# Side-chain replacements in a helical minibinder

The target is a DUF1540 domain-containing protein from Lachnoclostridium.

Target sequence: MTDLRCEVCNCAYNDNHLCERKNISVKGPSAESPDATCCDSFCECGHGAKNAVHGEAALETDIYCNAEDCVHNECEKCTAHSIDVRGIGASQPEGTLCATFNCRHGESSYINSSIS

Starting binder sequence: SNRIDQIIELIQILIRLRKQIIKEYRKLRRAIRNGSSRREIRRIRRHIAFYERKFAVRQEALRKLLN

The two are predicted to dock like this:
């Protein structure tokens, strides 16, 4: 399991930057940057009461991910100690991203200049 | 973060997404030129569609911030 911090406050599963889902799915086929990934489990808050079932939010979450070029990806599961999910103004999954994505062969200037 | 910071971030995201899309189209052109299977060409096209959806979502978000 991986520590998940989620900044997508308008997601139905977001509770104070934690996720109420036991697992999430991250998509990013052939992704070479965080912007090419998304949280496929995102559900916009207020889009139907039945989909707003709130479980107990936990820091640790199982993260399944098909971004095979990420250094943290092993057999379509995230092995990072922690990840950060972002999404300014997201109204659908494609508006979100995994900010912790790190490409095995990517240019370091893209990621490292954002982090330092 | 304030509105200007959000606008700058969205523009940077759009640029990075455009670069990814260009790479995928280049891959598609090579696959067609090399006679790759229909299955492989469809796979590349699905990846392009995914990234174009990401671009469109972020473009609309930027449009809303500018208006």
């Amino acid at each position: 399991m991986t520590d998940l911090r989620c900044e997508v406050c308008n997601c139905a599963y977001n509770d104070n930057h934690l996720c109420e889902r036991k697992n999430i799915s991250v998509k990013g086929p052939s992704a070479e940057s965080p912007d090419a990934t998304c949280c496929d489990s995102f559900c916009e808050c207020g889009h139907g009461a039945k989909n707003a079932v709130h479980g107990e939010a936990a820091l640790e979450t199982d993260i399944y991910c098909n971004a095979e070029d990420c250094v943290h990806n092993e057999c379509e599961k995230c092995t990072a100690h922690s990840i950060d999910v972002r999404g300014i103004g997201a109204s659908q999954p494609e508006g979100t991203l995994c900010a912790t994505f790190n490409c095995r062969h990517g240019e370091s200037s893209y990621i490292n200049s954002s982090i330092s | 973060s304030n509105r200007i910071d959000q606008i700058i971030e969205l523009i940077q995201i759009l640029i990075r997404l455009r670069k990814q899309i260009i790479k995928e189209y280049r891959k598609l052109r090579r696959a067609i030129r090399n006679g790759s299977s229909r299955r492989e060409i469809r796979r590349i096209r699905r990846h392009i569609a995914f990234y174009e959806r990401k671009f469109a979502v972020r473009q609309e978000a930027l449009r809303k911030l500018l208006n």

All structures and effects on binding described here are computed predictions, not measurements.

1. The first mutant changes binder arginine 16 to methionine, leucine 17 to glutamate, arginine 43 to tyrosine and valine 57 to isoleucine. Arg16 and Leu17 meet target Asp35, Val57 rests on target Gln92, Glu94 and Gly95, and Arg43 has no steady partner. After these replacements, the binder is predicted to hold on more loosely than the starting design, which remains the current lead. No reliable pose emerges. Removing a salt bridge to Asp35 while placing an acid beside it may be responsible.

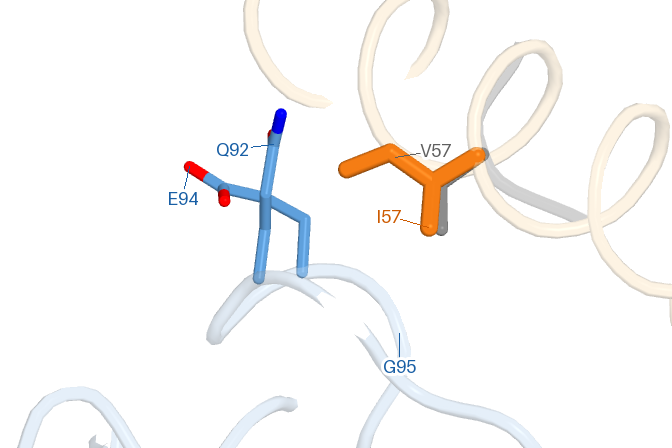
Valine 57 to isoleucine near target Gln92, Glu94 and Gly95, with the old side chain gray, the new one orange and target residues blue. The close-ups each come from a single predicted structure, whose polar contacts are dashed; some don't hold up in repeat predictions, and the text doesn't count them.

2. Next come lysine 23 to serine and histidine 47 to threonine. Lys23 forms a salt bridge with target Glu32, and His47 lies against target Pro29. Compared with the current lead, predicted binding is about equivalent, and neither replacement is kept. Thr47 still touches Pro29, while Ser23 loses the bridge, which appears dispensable here.

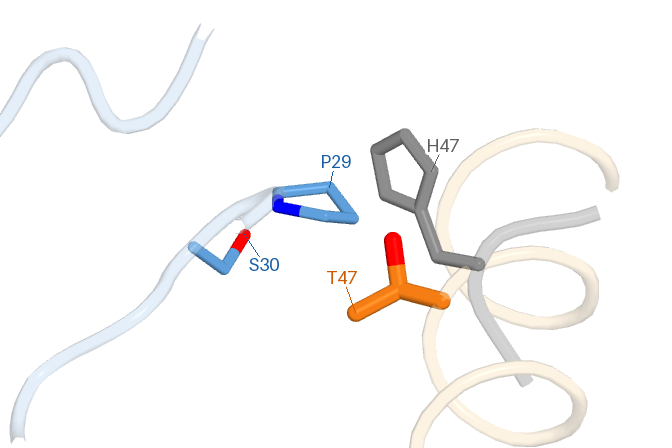
Histidine 47 to threonine beside target Pro29 and Ser30.

3. This mutant changes glutamine 6 to aspartate and histidine 47 to isoleucine. Gln6 makes no lasting contact, while His47 touches target Pro29. The mutant is predicted to bind better and becomes the current lead. Ile47 meets target Ser30, and binder Gln20 loses its hydrogen bond to that residue. Binder Asp6, Leu10 and Arg58 now engage target Ile88, and Ala61 reaches target Gly89. This wider footprint may explain the gain, though neither replacement can be credited alone.

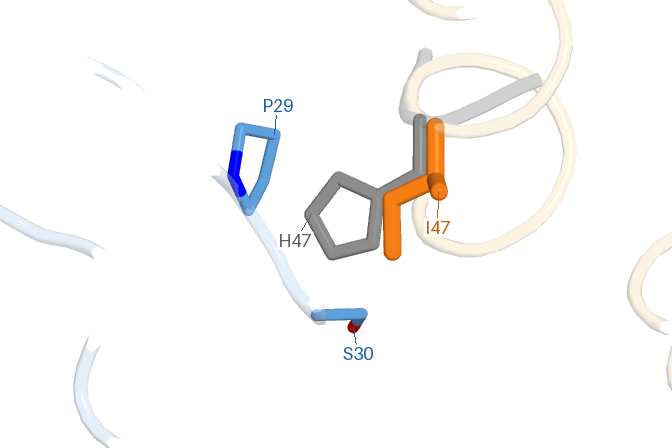
Histidine 47 to isoleucine beside target Pro29 and Ser30.

4. The replacements are glutamate 9 to aspartate, leucine 10 to methionine, arginine 16 to glutamate and isoleucine 47 to glycine. Glu9 and Leu10 touch target Ile88, Arg16 pairs with target Asp35, and Ile47 meets target Ser30. Carrying these, the binder is predicted to be far weaker than the current lead, and is set aside. Its placement becomes uncertain. Glu16 would likely repel Asp35, and glycine tends to destabilize helices.

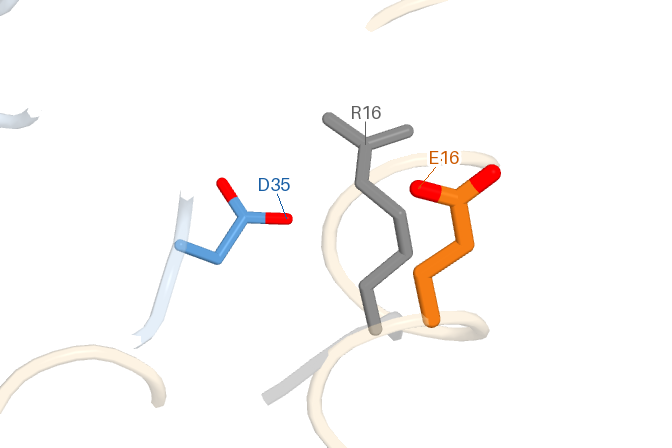
Arginine 16 to glutamate beside target Asp35.

5. This mutant combines glutamate 9 to glutamine, glutamine 20 to aspartate, arginine 43 to glutamine and arginine 53 to tryptophan. Glu9 touches target Ile88, Gln20 and Arg43 graze the target loop around Ser30, and Arg53 pairs with target Glu94. With these in place, predicted binding falls sharply, so the current lead stands. No dependable complex is modelled. Tryptophan cannot form the salt bridge, and all four replacements together leave the binder less positive toward an acidic surface, a plausible cost.

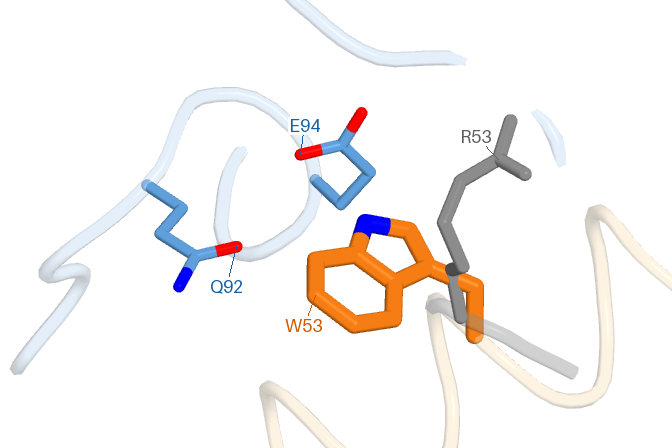
Arginine 53 to tryptophan near target Gln92 and Glu94.

6. A single replacement, arginine 43 to histidine, alters a residue that only brushes target Ser30. The predicted outcome is essentially no change in affinity, and Arg43 stays. His43 finds no regular partner, suggesting that this position contributes little.

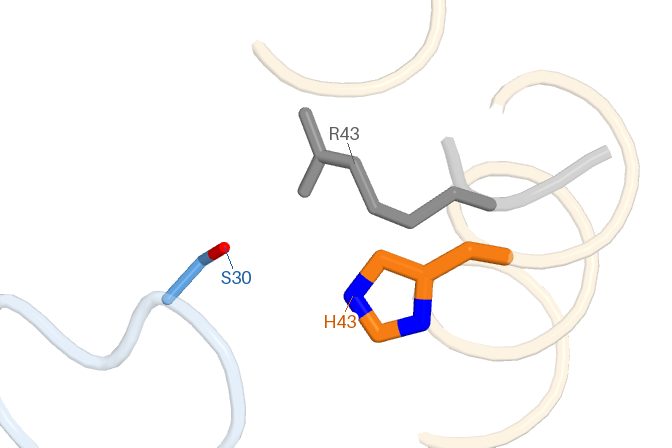
Arginine 43 to histidine near target Ser30.

7. Two replacements follow: aspartate 6 to asparagine and lysine 54 to asparagine. Asp6 touches target Ile88, while Lys54 hydrogen-bonds to the backbone of target Asp35, Thr37, Glu94 and Thr96. After these replacements, the binder is expected to hold on far more loosely, and both are dropped. The pose is unresolved. Lysine's long, charged side chain links two target segments, which the short, neutral asparagine probably cannot do, although the pair is not tested separately.

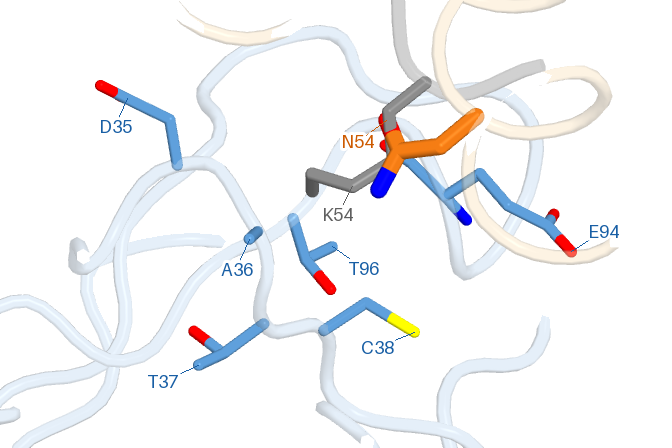
Lysine 54 to asparagine among target Asp35, Thr37, Glu94 and Thr96.

8. This mutant changes leucine 17 to phenylalanine, phenylalanine 50 to lysine, tyrosine 51 to methionine and alanine 61 to threonine. On the target, Leu17 touches Asp35, Phe50 covers Pro29 and Cys38, Tyr51 hydrogen-bonds to the backbone of Pro29 and Ala31, and Ala61 meets Gly89. Against the current lead, predicted binding is far weaker, and the mutant is discarded. It has no trustworthy pose. One possible cause is a charge replacing the ring on the nonpolar Pro29 and Cys38 patch.

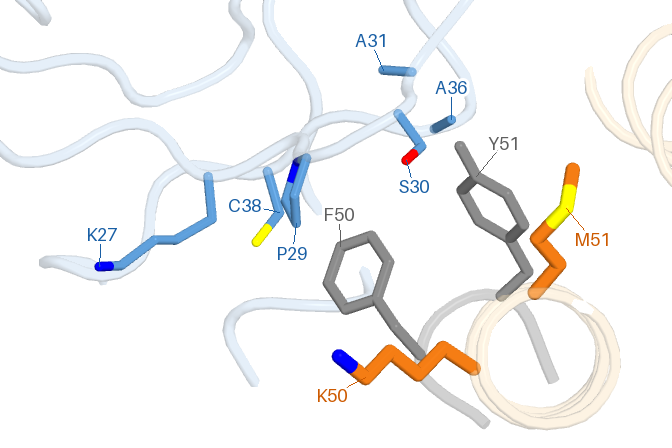
Phenylalanine 50 to lysine and tyrosine 51 to methionine near target Pro29, Ala31 and Cys38.

9. The only replacement is tyrosine 51 to lysine. Besides its two backbone hydrogen bonds, Tyr51 leans on target Ala36. This mutant is predicted to bind far better and becomes the current lead. Lys51 hydrogen-bonds to the backbone of target Ser30. Binder Leu17 now reaches target Ala36 and Gln20 bonds to the backbone of target Glu32, while Ala61 slips from target Gly89. A slender side chain with a positive tip may let this acidic loop settle more closely than the bulky ring does.

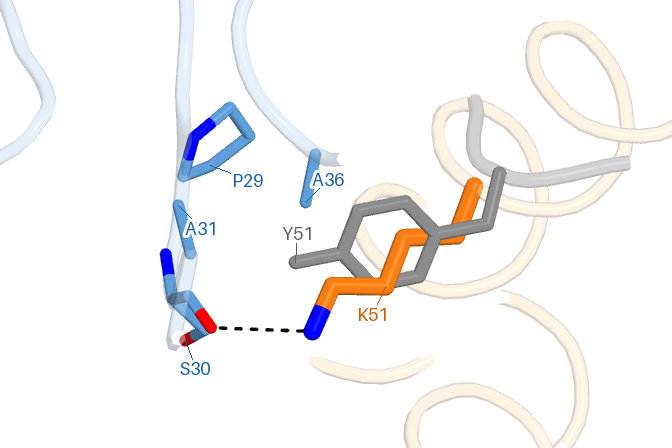
Tyrosine 51 to lysine beside target Pro29, Ser30, Ala31 and Ala36.

10. The replacements are glutamate 9 to isoleucine, isoleucine 13 to arginine, arginine 58 to asparagine and alanine 61 to isoleucine. On the target, Glu9 touches Ile88, Ile13 touches Asp35, Arg58 bonds to the backbone of Ile88 and Gly95, and Ala61 skims Ile88 and Gly89. Carrying all four, the binder is predicted to be stronger, and becomes the current lead. Arg13 adds a salt bridge to target Asp35 and touches Leu97, while Asn58 bonds to the target's Glu94 backbone. Ile9 and Ile61 flank target Ile88, which Leu10 leaves. Better charge pairing and nonpolar packing may both contribute.

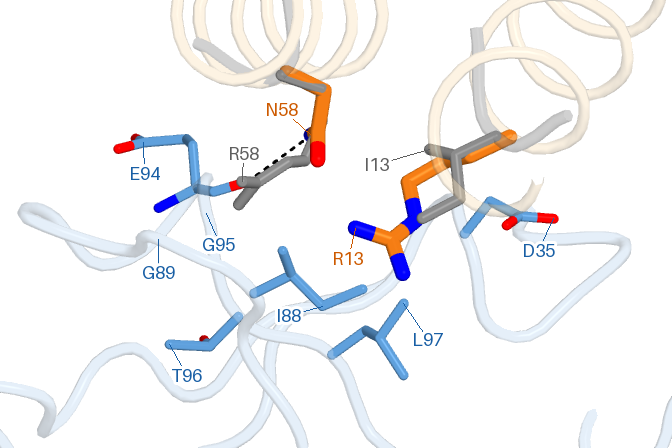
Arginine 58 to asparagine and isoleucine 13 to arginine near target Asp35, Glu94 and Leu97.

11. This mutant changes arginine 43 to methionine, at a position still barely reaching target Ser30. With methionine in place, predicted binding stays about level, and the current lead is retained. Like histidine, methionine makes no steady contact, as expected at the rim of an interface.

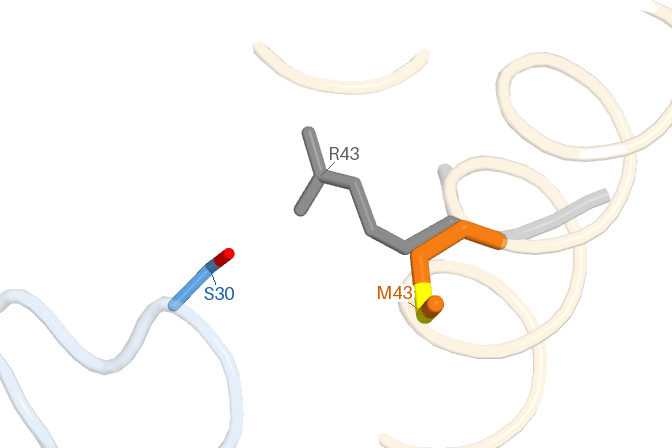
Arginine 43 to methionine near target Ser30.

12. Here the replacements are arginine 13 to proline, arginine 16 to aspartate, leucine 17 to alanine and arginine 43 to methionine. Arg13 and Arg16 pair with target Asp35, Leu17 covers target Asp35 and Ala36, and Arg43 grazes target Ser30. The predicted outcome is a large loss of affinity, and none is kept. Of the four new residues, only Pro13 touches the target, and Gln20 releases target Glu32. Losing both salt bridges and putting proline in a helix are likely causes.

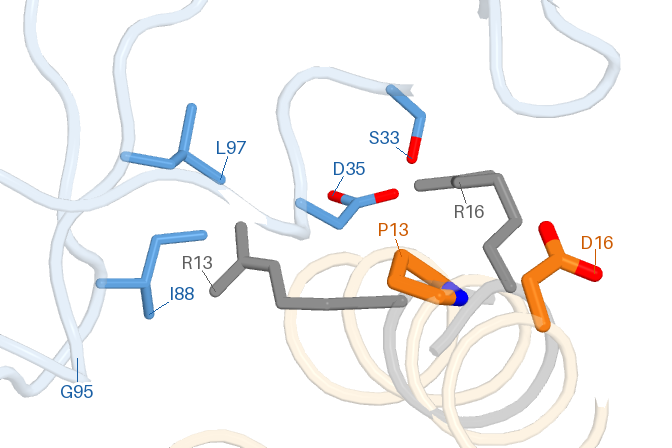
Arginine 13 to proline and arginine 16 to aspartate near target Asp35 and Leu97.

13. The replacement aspartate 6 to glutamine restores the starting residue at a position touching target Ile88. After it, the binder is predicted to hold on about as tightly as the current lead, so Asp6 stays. Gln6 makes the same contact, suggesting that the negative charge is unnecessary in this design.

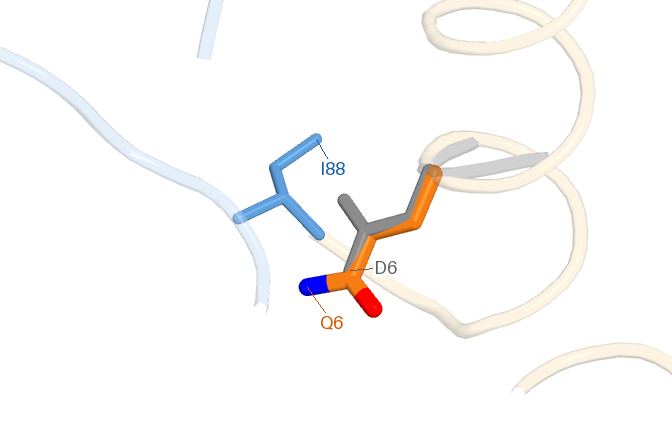
Aspartate 6 to glutamine beside target Ile88.

14. This mutant changes arginine 13 to methionine, leucine 17 to alanine, isoleucine 47 to threonine and valine 57 to tyrosine. On the target, Arg13 and Leu17 meet Asp35, Ile47 covers Pro29 and Ser30, and Val57 touches Gln92 and Glu94. Relative to the current lead, predicted binding is weaker, and the mutant is set aside. Tyr57 gains a hydrogen bond to the target's Ser91 backbone, but Met13 forms no salt bridge and Ala17 loses contact. The first helix trades target Ile88 for the target's C-terminal tail. The new contacts apparently do not repay these losses.

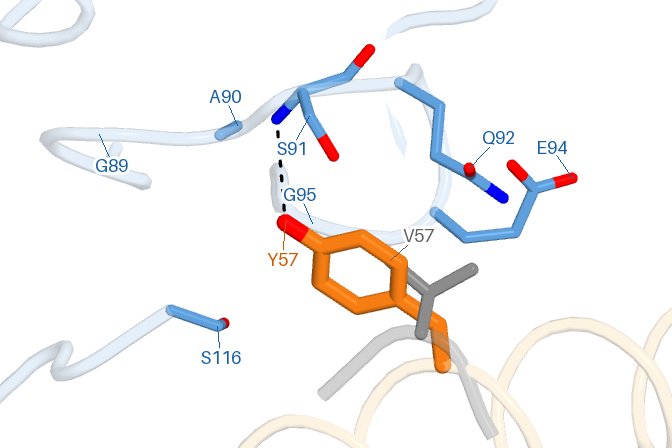
Valine 57 to tyrosine near target Ser91, Gln92, Glu94 and Gly95.

15. Next are leucine 17 to isoleucine, glutamate 24 to leucine, phenylalanine 50 to leucine and arginine 53 to serine. On the target, Leu17 covers Asp35 and Ala36, Glu24 brushes Ser30, Phe50 spans Lys27, Pro29 and Cys38, and Arg53 pairs with Glu94. This mutant is predicted to bind far worse and is dropped. Ile17, Leu50 and Ser53 scarcely reach their partners, Leu24 has none, and Gln20 and Lys23 let go of target Glu32. Shorter or differently branched side chains probably leave gaps.

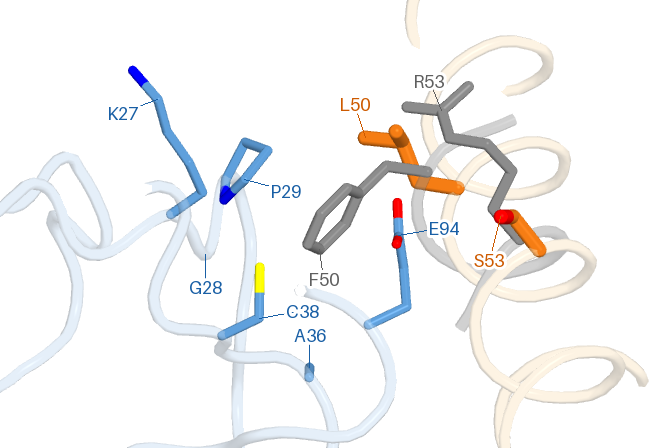
Phenylalanine 50 to leucine and arginine 53 to serine near target Pro29, Cys38 and Glu94.

16. The replacements are aspartate 6 to glutamate, leucine 17 to valine, phenylalanine 50 to isoleucine and isoleucine 61 to arginine. Asp6 and Ile61 touch target Ile88, Leu17 covers target Asp35 and Ala36, and Phe50 lies over target Pro29. Carrying these, the binder is expected to be far weaker, and the current lead stands. It cannot be placed with confidence. Smaller side chains at 17 and 50 may pack poorly, and arginine may be ill suited to Ile88.

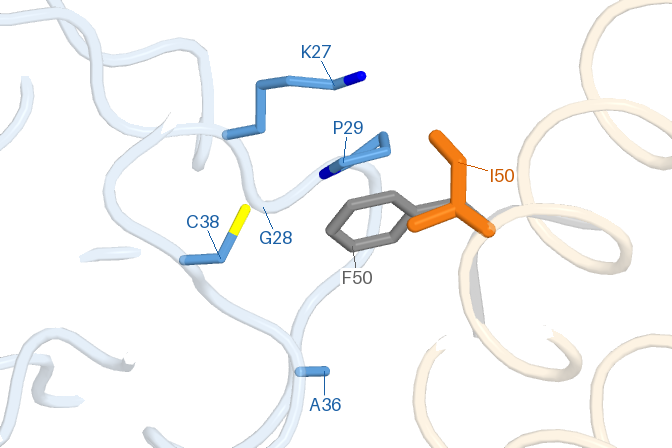
Phenylalanine 50 to isoleucine, laid onto the earlier design's pose, near target Lys27, Pro29 and Cys38.

17. This mutant changes isoleucine 9 to phenylalanine, leucine 17 to serine, glutamate 24 to serine and isoleucine 47 to methionine. On the target, Ile9 touches Ile88, Leu17 covers Asp35 and Ala36, Glu24 grazes Ser30, and Ile47 meets Pro29 and Ser30. With these in place, predicted binding falls steeply, and none is kept. Phe9 adds contacts with target Ser114 and Ser116, but Ser17 hardly reaches target Asp35, Met47 leaves target Pro29, and Gln20 releases target Glu32. A looser grip on this loop probably outweighs the additions.

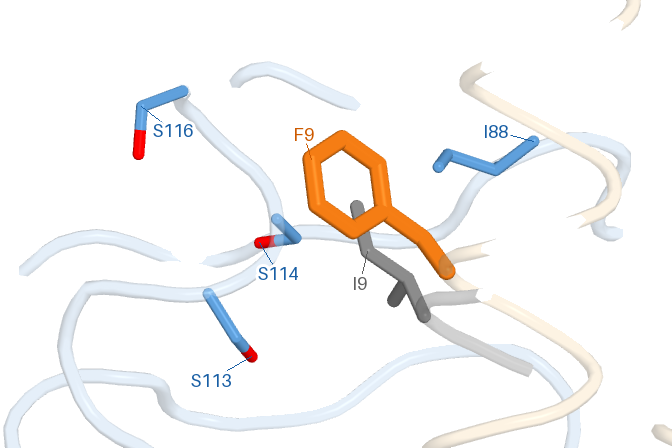
Isoleucine 9 to phenylalanine near target Ile88, Ser114 and Ser116.

The best design is mutant 10, which also carries the replacements from mutants 3 and 9. It has a confidently modelled interface and is predicted to bind far better than the starting design.

Final binder sequence: SNRIDDIIILIQRLIRLRKQIIKEYRKLRRAIRNGSSRREIRRIRRIIAFKERKFAVNQEILRKLLN

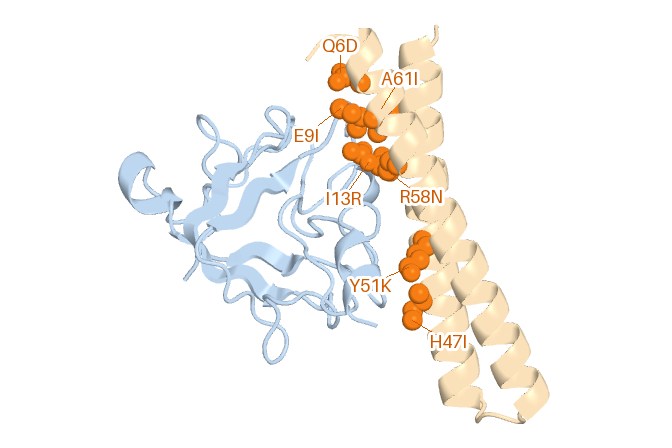
The final complex, with the target pale blue, the binder pale orange and side chains that differ from the start as orange spheres.

The predictions favor long, positive side chains facing this target's acids and backbone oxygens: binder Arg13 and Arg16 at target Asp35, Arg53 at target Glu94, and Lys54 between the two segments. Lys51, at the target's Ser30 backbone, is the only improvement traced to a single replacement. Binder Gln20 and Asn58 supply neutral hydrogen bonds to target Glu32 and Glu94.

They also favor close nonpolar packing, with binder Leu17 on target Asp35 and Ala36, Ile47 and Phe50 around target Pro29, and Ile9 and Ile61 around target Ile88. Binder positions 6 and 43 tolerate some variation. The predictions disfavor acids near Asp35, proline or glycine within the helices, shortening Lys54 and replacing Leu17 or Phe50, although each of these warnings rests on mutants with several replacements.